Scientist: How does a nanobody grip a patch that mixes greasy side chains, charged ones and exposed backbone? That is the problem on this cytidyltransferase-like domain-containing protein from Thraustochytriaceae. Residues are numbered sequentially along each chain.

Target: MGKVVVVSGYFDPLHYGHVDYLKKAKALANQGDGKGTLWVVVNNDHQAANKKGKAFMPCTERVKMVRALRCVDAAMEAPDMDESVSMGIESIHPDIFAIGLDEGPEYMAKERETCKRLNIQVVCPLGARVQSSSWLIERAAAASKKA

Starting nanobody: EVQLVESGGGLVQAGDSLRLSCTASGRISSNAITAWFRQAPGKEREFVSVIAPGYGLIDYADSVRGRFSISADSAKNTVYLQMNSLKPEDTAVYYCAVDQRPRLGRYIQPDQYDHWGQGTQVTVSS

This is the structural model for those sequences.
Amino acid sequence: MGKVVVVSGYFDPLHYGHVDYLKKAKALANQGDGKGTLWVVVNNDHQAANKKGKAFMPCTERVKMVRALRCVDAAMEAPDMDESVSMGIESIHPDIFAIGLDEGPEYMAKERETCKRLNIQVVCPLGARVQSSSWLIERAAAASKKA
Amino acid sequence: EVQLVESGGGLVQAGDSLRLSCTASGRISSNAITAWFRQAPGKEREFVSVIAPGYGLIDYADSVRGRFSISADSAKNTVYLQMNSLKPEDTAVYYCAVDQRPRLGRYIQPDQYDHWGQGTQVTVSS
């Protein structure tokens, strides 16, 4: 039986770096005996507003776009009232929570604590990362100023 | 409060198709998941398929993938299991189950489900 894997992200906007990352996460889910399941928790509009002033796309649309990807089996809006996706992780109760960036032990601390409590494996980093949501936002902001 | 009634079982020959229905009476949460399980004589209940439209989730056991198709009609409170290319190994009692407050990633485990139908017999002769 494959693994149930959760990843999270803003996907605002969705880009190829996200797609590549999601494919790697699905491959992680499929390890061992075959087909696994990839769940995506999409950061909600409140979280996007706090992070960068406003979302480019409403979370309902971002969830729909993520669900359209062949490698994604299910997706949901983060139900969390804070900046974490811990309640999303808990509601799914996956085998693995995968994180793309190795920002040290403080990065996603609440999510890591939730995973420890529920015996969910944390995989970090998930493969070589070409892009991140933070990096893309910086590039998009730079591109807008030049335009 | 939720009651589930399966229908559509029967005796068929290998290679035939059947369509099972699971109709719910009572209120089903929009976040609920609906699954089909089956139990062959002398075996444990095993996962067959799941649907959760609120999350875009559809999944199948490997033994039925490509042959079975799950769908839902929310207006009729009904979930369907289209079973094509049936094999003698598919012979079992098929159960519909609903979990109103699921641990969403654990849908293959029968003990996660709150409500079960009485089952419908499917027999596939060689």
């Amino acid at each position: 039986m494959g693994k149930v894997v959760v990843v999270s992200g803003y996907f605002d906007p969705l880009h190829y770096g996200h797609v590549d990352y999601l494919k790697k996460a699905k491959a992680l889910a499929n390890q061992g005996d075959g087909k696994g399941t990839l769940w995506v928790v999409v950061n909600n509009d409140h979280q996007a507003a706090n992070k960068k002033g406003k979302a480019f796309m409403p979370c309902t649309e971002r969830v729909k776009m993520v669900r359209a990807l062949r490698c994604v089996d299910a997706a949901m809006e983060a139900p969390d009232m804070d900046e974490s996706v811990s309640m999303g992780i808990e509601s799914i109760h996956p085998d693995i929570f995968a994180i793309g960036l190795d920002e040290g032990p403080e990065y996603m601390a609440k999510e890591r604590e939730t995973c420890k409590r529920l015996n969910i494996q944390v995989v970090c980093p998930l493969g070589a990362r070409v892009q991140s949501s933070s990096w893309l936002i910086e590039r998009a902001a730079a591109a807008s100023k030049k335009a | 409060e939720v009651q589930l009634v399966e229908s559509g079982g029967g005796l068929v020959q290998a290679g035939d198709s059947l369509r099972l229905s699971c109709t719910a009476s009572g209120r089903i949460s929009s976040n609920a998941i609906t699954a089909w399980f089956r139990q062959a004589p002398g075996k444990e209940r095993e996962f067959v398929s799941v649907i959760a439209p609120g999350y875009g989730l559809i999944d199948y056991a490997d033994s039925v993938r490509g042959r079975f198709s799950i769908s839902a009609d929310s207006a009729k409170n009904t979930v369907y299991l289209q079973m094509n290319s049936l094999k003698p190994e598919d012979t079992a009692v098929y159960y519909c189950a609903v979990d109103q407050r699921p641990r969403l990633g654990r849908y293959i485990q029968p003990d996660q489900y709150d409500h079960w139908g009485q089952g419908t017999q499917v027999t596939v002769s060689s």

Colleague: Every structure and outcome here is a model's prediction, untested by experiment.

Scientist: The first step is G54Y+G56R, in the nanobody's CDR2. G54's backbone hydrogen-bonds to target R67, while G56 grazes target R67 and D73.

Colleague: Computed binding goes down sharply, and no reliable pose emerges. Two bulky replacements may crowd the loop, or the arginine may repel R67.

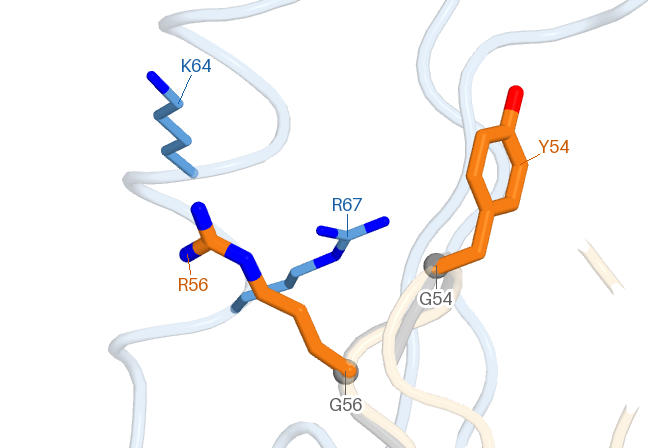
G54Y+G56R overlaid on the earlier pose near target K64 and R67, with old side chains gray, new ones orange and target residues blue. Here and below, any dashes link polar atoms that lie close in one sampled model; the text counts only contacts that most of the models share.

Scientist: What about P102G in CDR3? The proline just brushes target S91.

Colleague: It is predicted to diminish binding greatly, leaving the placement uncertain. Proline may brace the loop in this design.

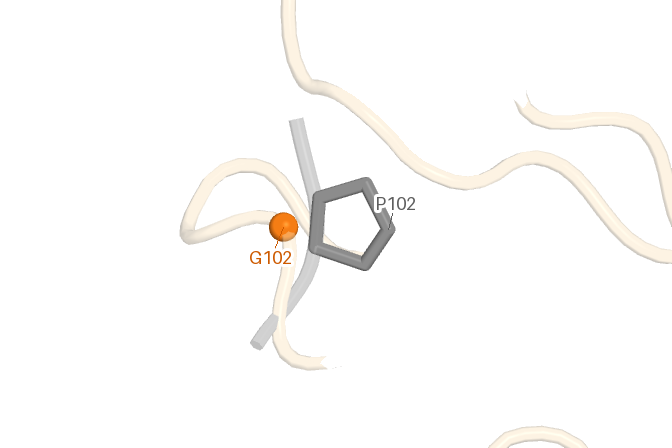
P102G, with no target residue close enough to draw.

Scientist: R106S+I108L? In CDR3, R106 forms a salt bridge with target D95 and hydrogen-bonds to the backbone of target H93 and P94. I108 has no steady contact.

Colleague: The predicted effect is strongly negative, without a dependable pose. Serine cannot replace the salt bridge, though I108L may contribute too.

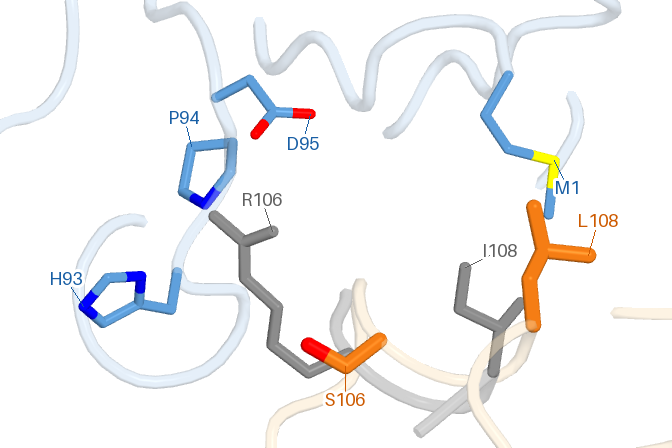
R106S+I108L near target H93, P94 and D95.

Scientist: G56L+R103S changes the glycine beside target R67 and a CDR3 arginine resting against target H93.

Colleague: That variant is far less likely to bind, by the model, which cannot place it confidently. Crowding in CDR2 or losing the H93 contact could be responsible.

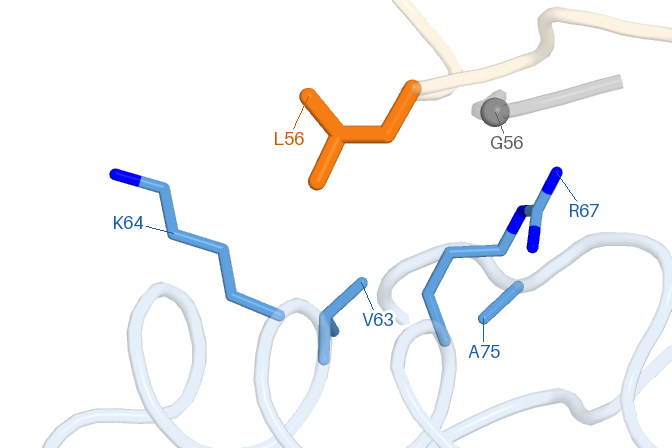
G56L near target V63, K64, R67 and A75.

Scientist: And D99N, at a CDR3 position with no steady target contact?

Colleague: Computed binding goes up, making this the current lead. N99 has no steady contact either, but binder R103 gains a backbone hydrogen bond with target S91, while binder L104 leaves target I92. Removing the charge may subtly reshape the loop.

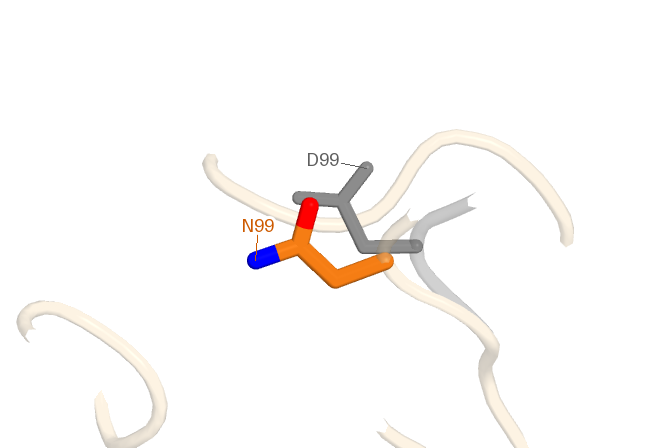
D99N, with no target residue within drawing range.

Scientist: Y55V+D59Y? In CDR2, Y55 lies against target W39 and M76, and its backbone hydrogen-bonds to target R67 and A75. D59 forms a salt bridge with target K35.

Colleague: It is predicted to destabilize the complex severely, and no trustworthy pose remains. Losing the aromatic ring, the charge pair or both could explain that.

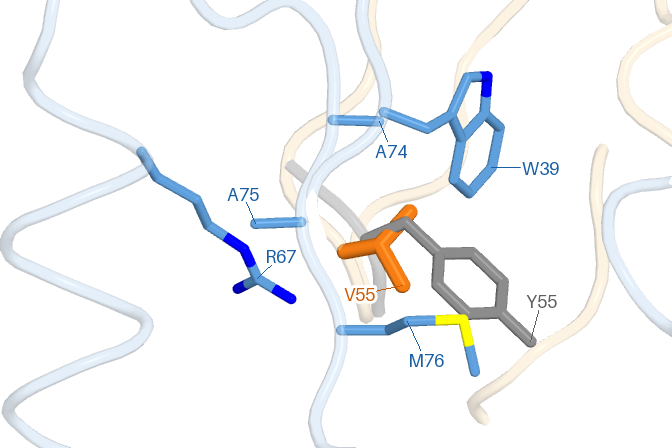
Y55V overlaid on the earlier pose, among target W39, R67, A75 and M76.

Scientist: G54N+P102G? G54's backbone bonds to target R67, and P102 now rests against target S91.

Colleague: The pair is predicted to boost binding and becomes the current lead. N54 keeps the backbone bond, and G102 only skims S91. The contacts don't explain the gain. P102G fared badly alone, so its effect seems to depend on N54, N99 or both.

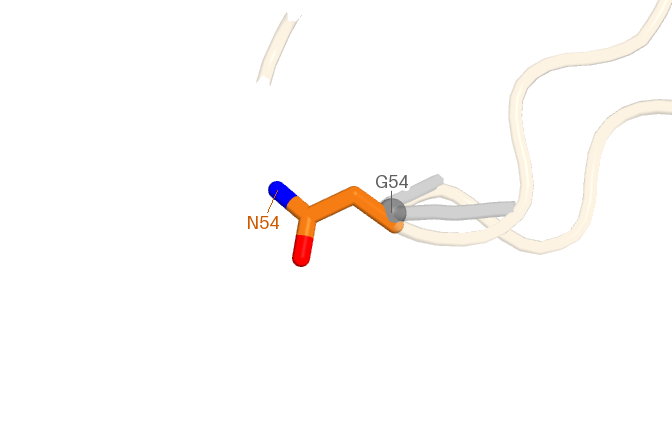
G54N, with no target residue near enough to show.

Scientist: Y107F removes a hydroxyl in CDR3. The tyrosine touches target T37 and hydrogen-bonds to it.

Colleague: Computed binding goes down steeply, and the pose shifts. F107 meets target W39 and A74 instead, while binder Y55 leaves W39 and CDR2 loses its backbone bonds to target R67. The hydroxyl may help position the ring.

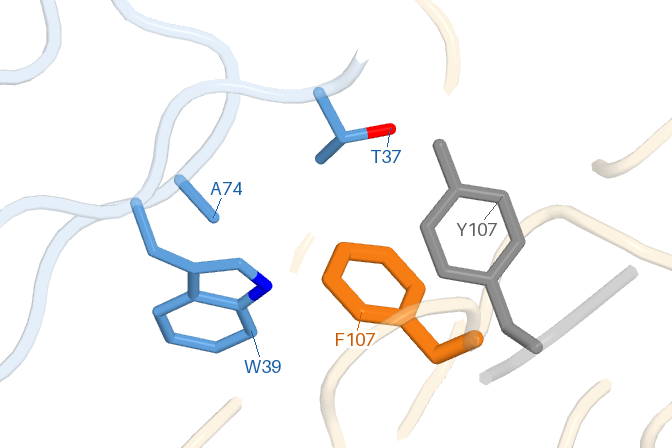
Y107F with target T37, W39 and A74.

Scientist: P53L+L104E? P53 in CDR2 grazes target R67. L104 in CDR3 sits against target W39 and shares a backbone hydrogen bond with target S91.

Colleague: The predicted effect is heavily negative, with no convincing pose. A carboxylate probably suits that greasy spot poorly, but P53L isn't tested separately.

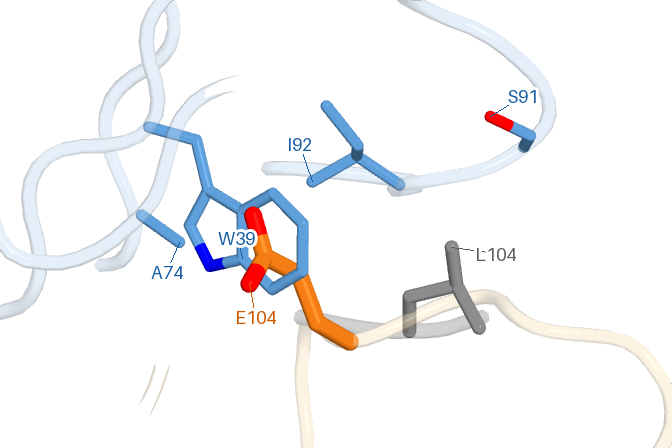
L104E overlaid on the earlier pose, near target W39, S91 and I92.

Scientist: Y55D+R106Q? That replaces the ring against target W39 and M76, and the arginine bonded to target D95 and H93.

Colleague: Binding is much less likely, by the model, and the placement is unresolved. Aspartate lacks the broad nonpolar surface and glutamine the charge, so either could matter.

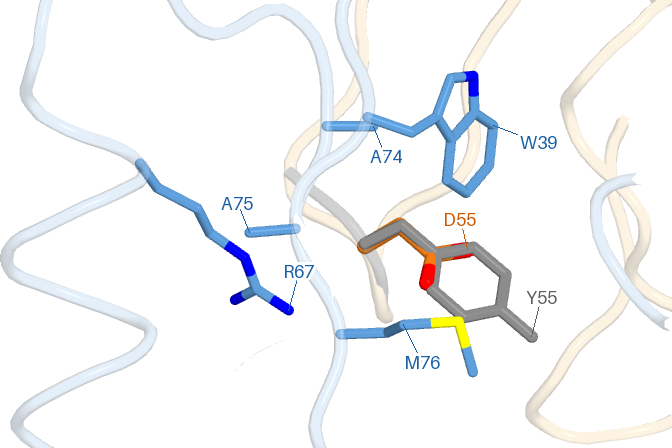
Y55D overlaid on the earlier pose, near target W39, R67 and M76.

Scientist: What does Y107R do to the tyrosine's contact and hydrogen bond with target T37?

Colleague: It is predicted to diminish binding substantially. R107 only brushes target T37 and W39, and binder Y55 loses its bond to target R67. A flexible, charged chain apparently cannot sit as the ring does.

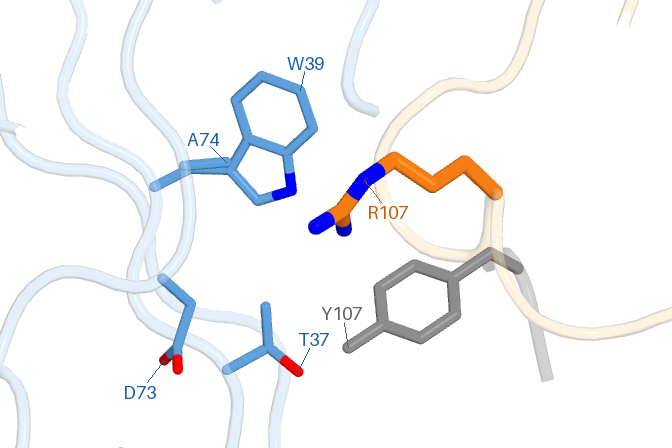
Y107R with target T37, W39, D73 and A74.

Scientist: L104V+G105A? L104 touches target W39, and these two CDR3 residues make backbone hydrogen bonds with target S91 and I92, respectively.

Colleague: Computed binding goes down a long way. Both new residues touch W39, and A105 reaches target V4, but both backbone bonds vanish and binder Y107 stops pressing against target T37. The changed side chains may push the backbones apart.

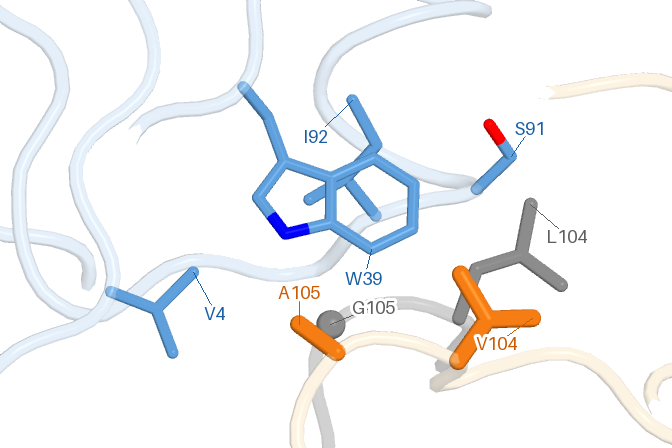
L104V+G105A among target V4, W39, S91 and I92.

Scientist: G56D+L104I? G56 lightly touches target R67 and D73, while L104 has its contacts with target W39 and S91.

Colleague: This is predicted to destabilize the complex greatly. I104 keeps both contacts and adds target I92. D56 leans on R67, but binder N54 loses its bond there. I suspect a disturbed CDR2, though isoleucine isn't cleared.

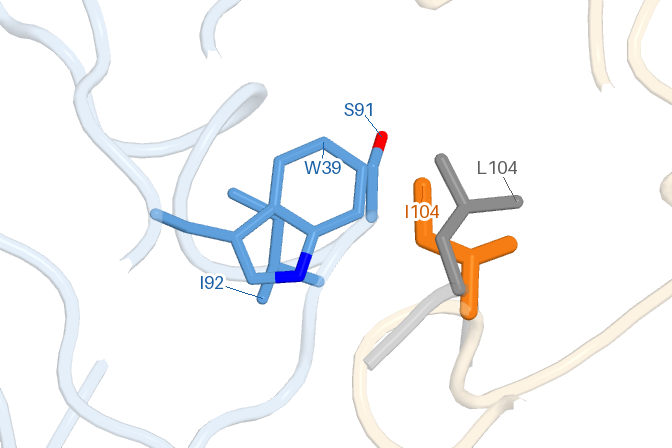
L104I with target W39, S91 and I92.

Scientist: Q109E+Q112E? Neither CDR3 glutamine steadily touches the target.

Colleague: The predicted effect is positive, so this becomes the current lead. Neither glutamate makes steady contact, and binder Y55 loses its bond to target R67. Longer-range electrostatics might help, but the contacts offer no explanation.

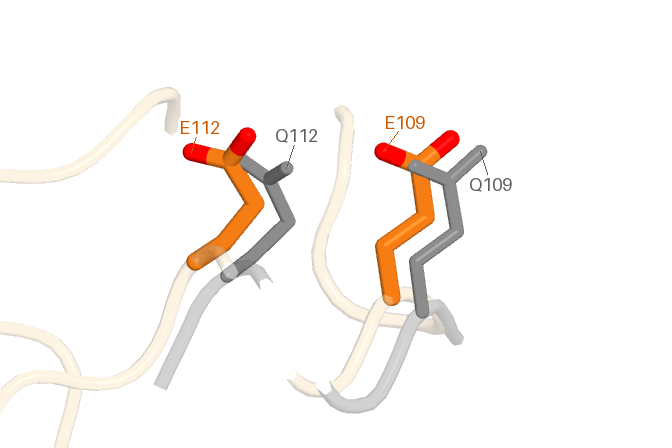
Q109E+Q112E, with no target residue close enough to appear.

Scientist: Y107S? The tyrosine now rests on target T37 without the hydrogen bond.

Colleague: The variant is far less likely to bind, by the model. S107 merely grazes target W39, and the pose moves, pulling binder Y55 from target W39 and A75. A hydroxyl without the ring seems insufficient.

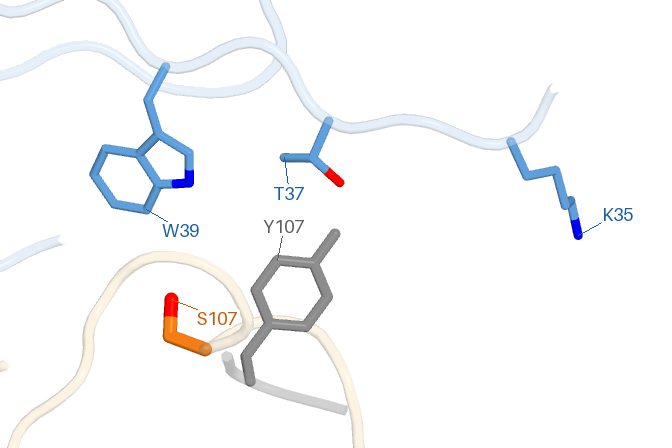
Y107S near target K35, T37 and W39.

Scientist: And R103S alone, replacing the arginine against target H93?

Colleague: Computed binding goes down drastically, with no credible pose. The long side chain probably supports that contact or the loop's shape, so G56L+R103S says little about leucine.

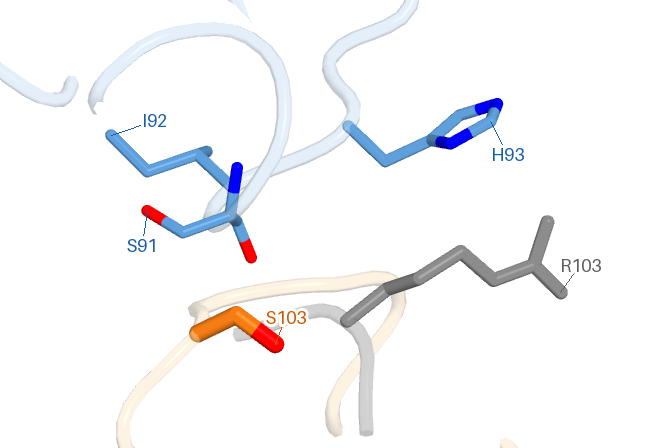
R103S overlaid on the earlier pose, near target S91, I92 and H93.

Scientist: Which design comes out best overall?

Colleague: The one carrying G54N+D99N+P102G+Q109E+Q112E. It is far more likely to bind than the start, by the model, and its predicted interface is confident.

Final nanobody: EVQLVESGGGLVQAGDSLRLSCTASGRISSNAITAWFRQAPGKEREFVSVIAPNYGLIDYADSVRGRFSISADSAKNTVYLQMNSLKPEDTAVYYCAVNQRGRLGRYIEPDEYDHWGQGTQVTVSS

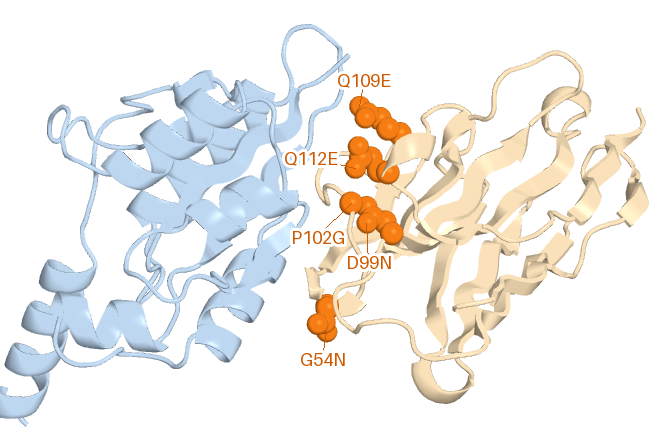
The final complex, with the target pale blue, the binder pale orange and changed side chains as orange spheres.

Scientist: So what does this target want from a binder?

Colleague: The predictions favor nonpolar cover for target W39, from binder Y55 and L104, with charged partners nearby: binder D59 for target K35 and binder R106 for target D95. They also favor backbone hydrogen bonds from binder N54, Y55, L104 and G105 to target R67, A75, S91 and I92, respectively.

The clearest side-chain evidence supports binder R103 against target H93 and binder Y107 against target T37, where both ring and hydroxyl seem useful. The other preferences rest on contacts and paired mutations. On that weaker evidence, avoid shrinking or charging binder positions 55 and 104, removing the charge at 106, or replacing the glycines at 56 and 105. The predicted gains come from mutations that leave the main contact side chains intact.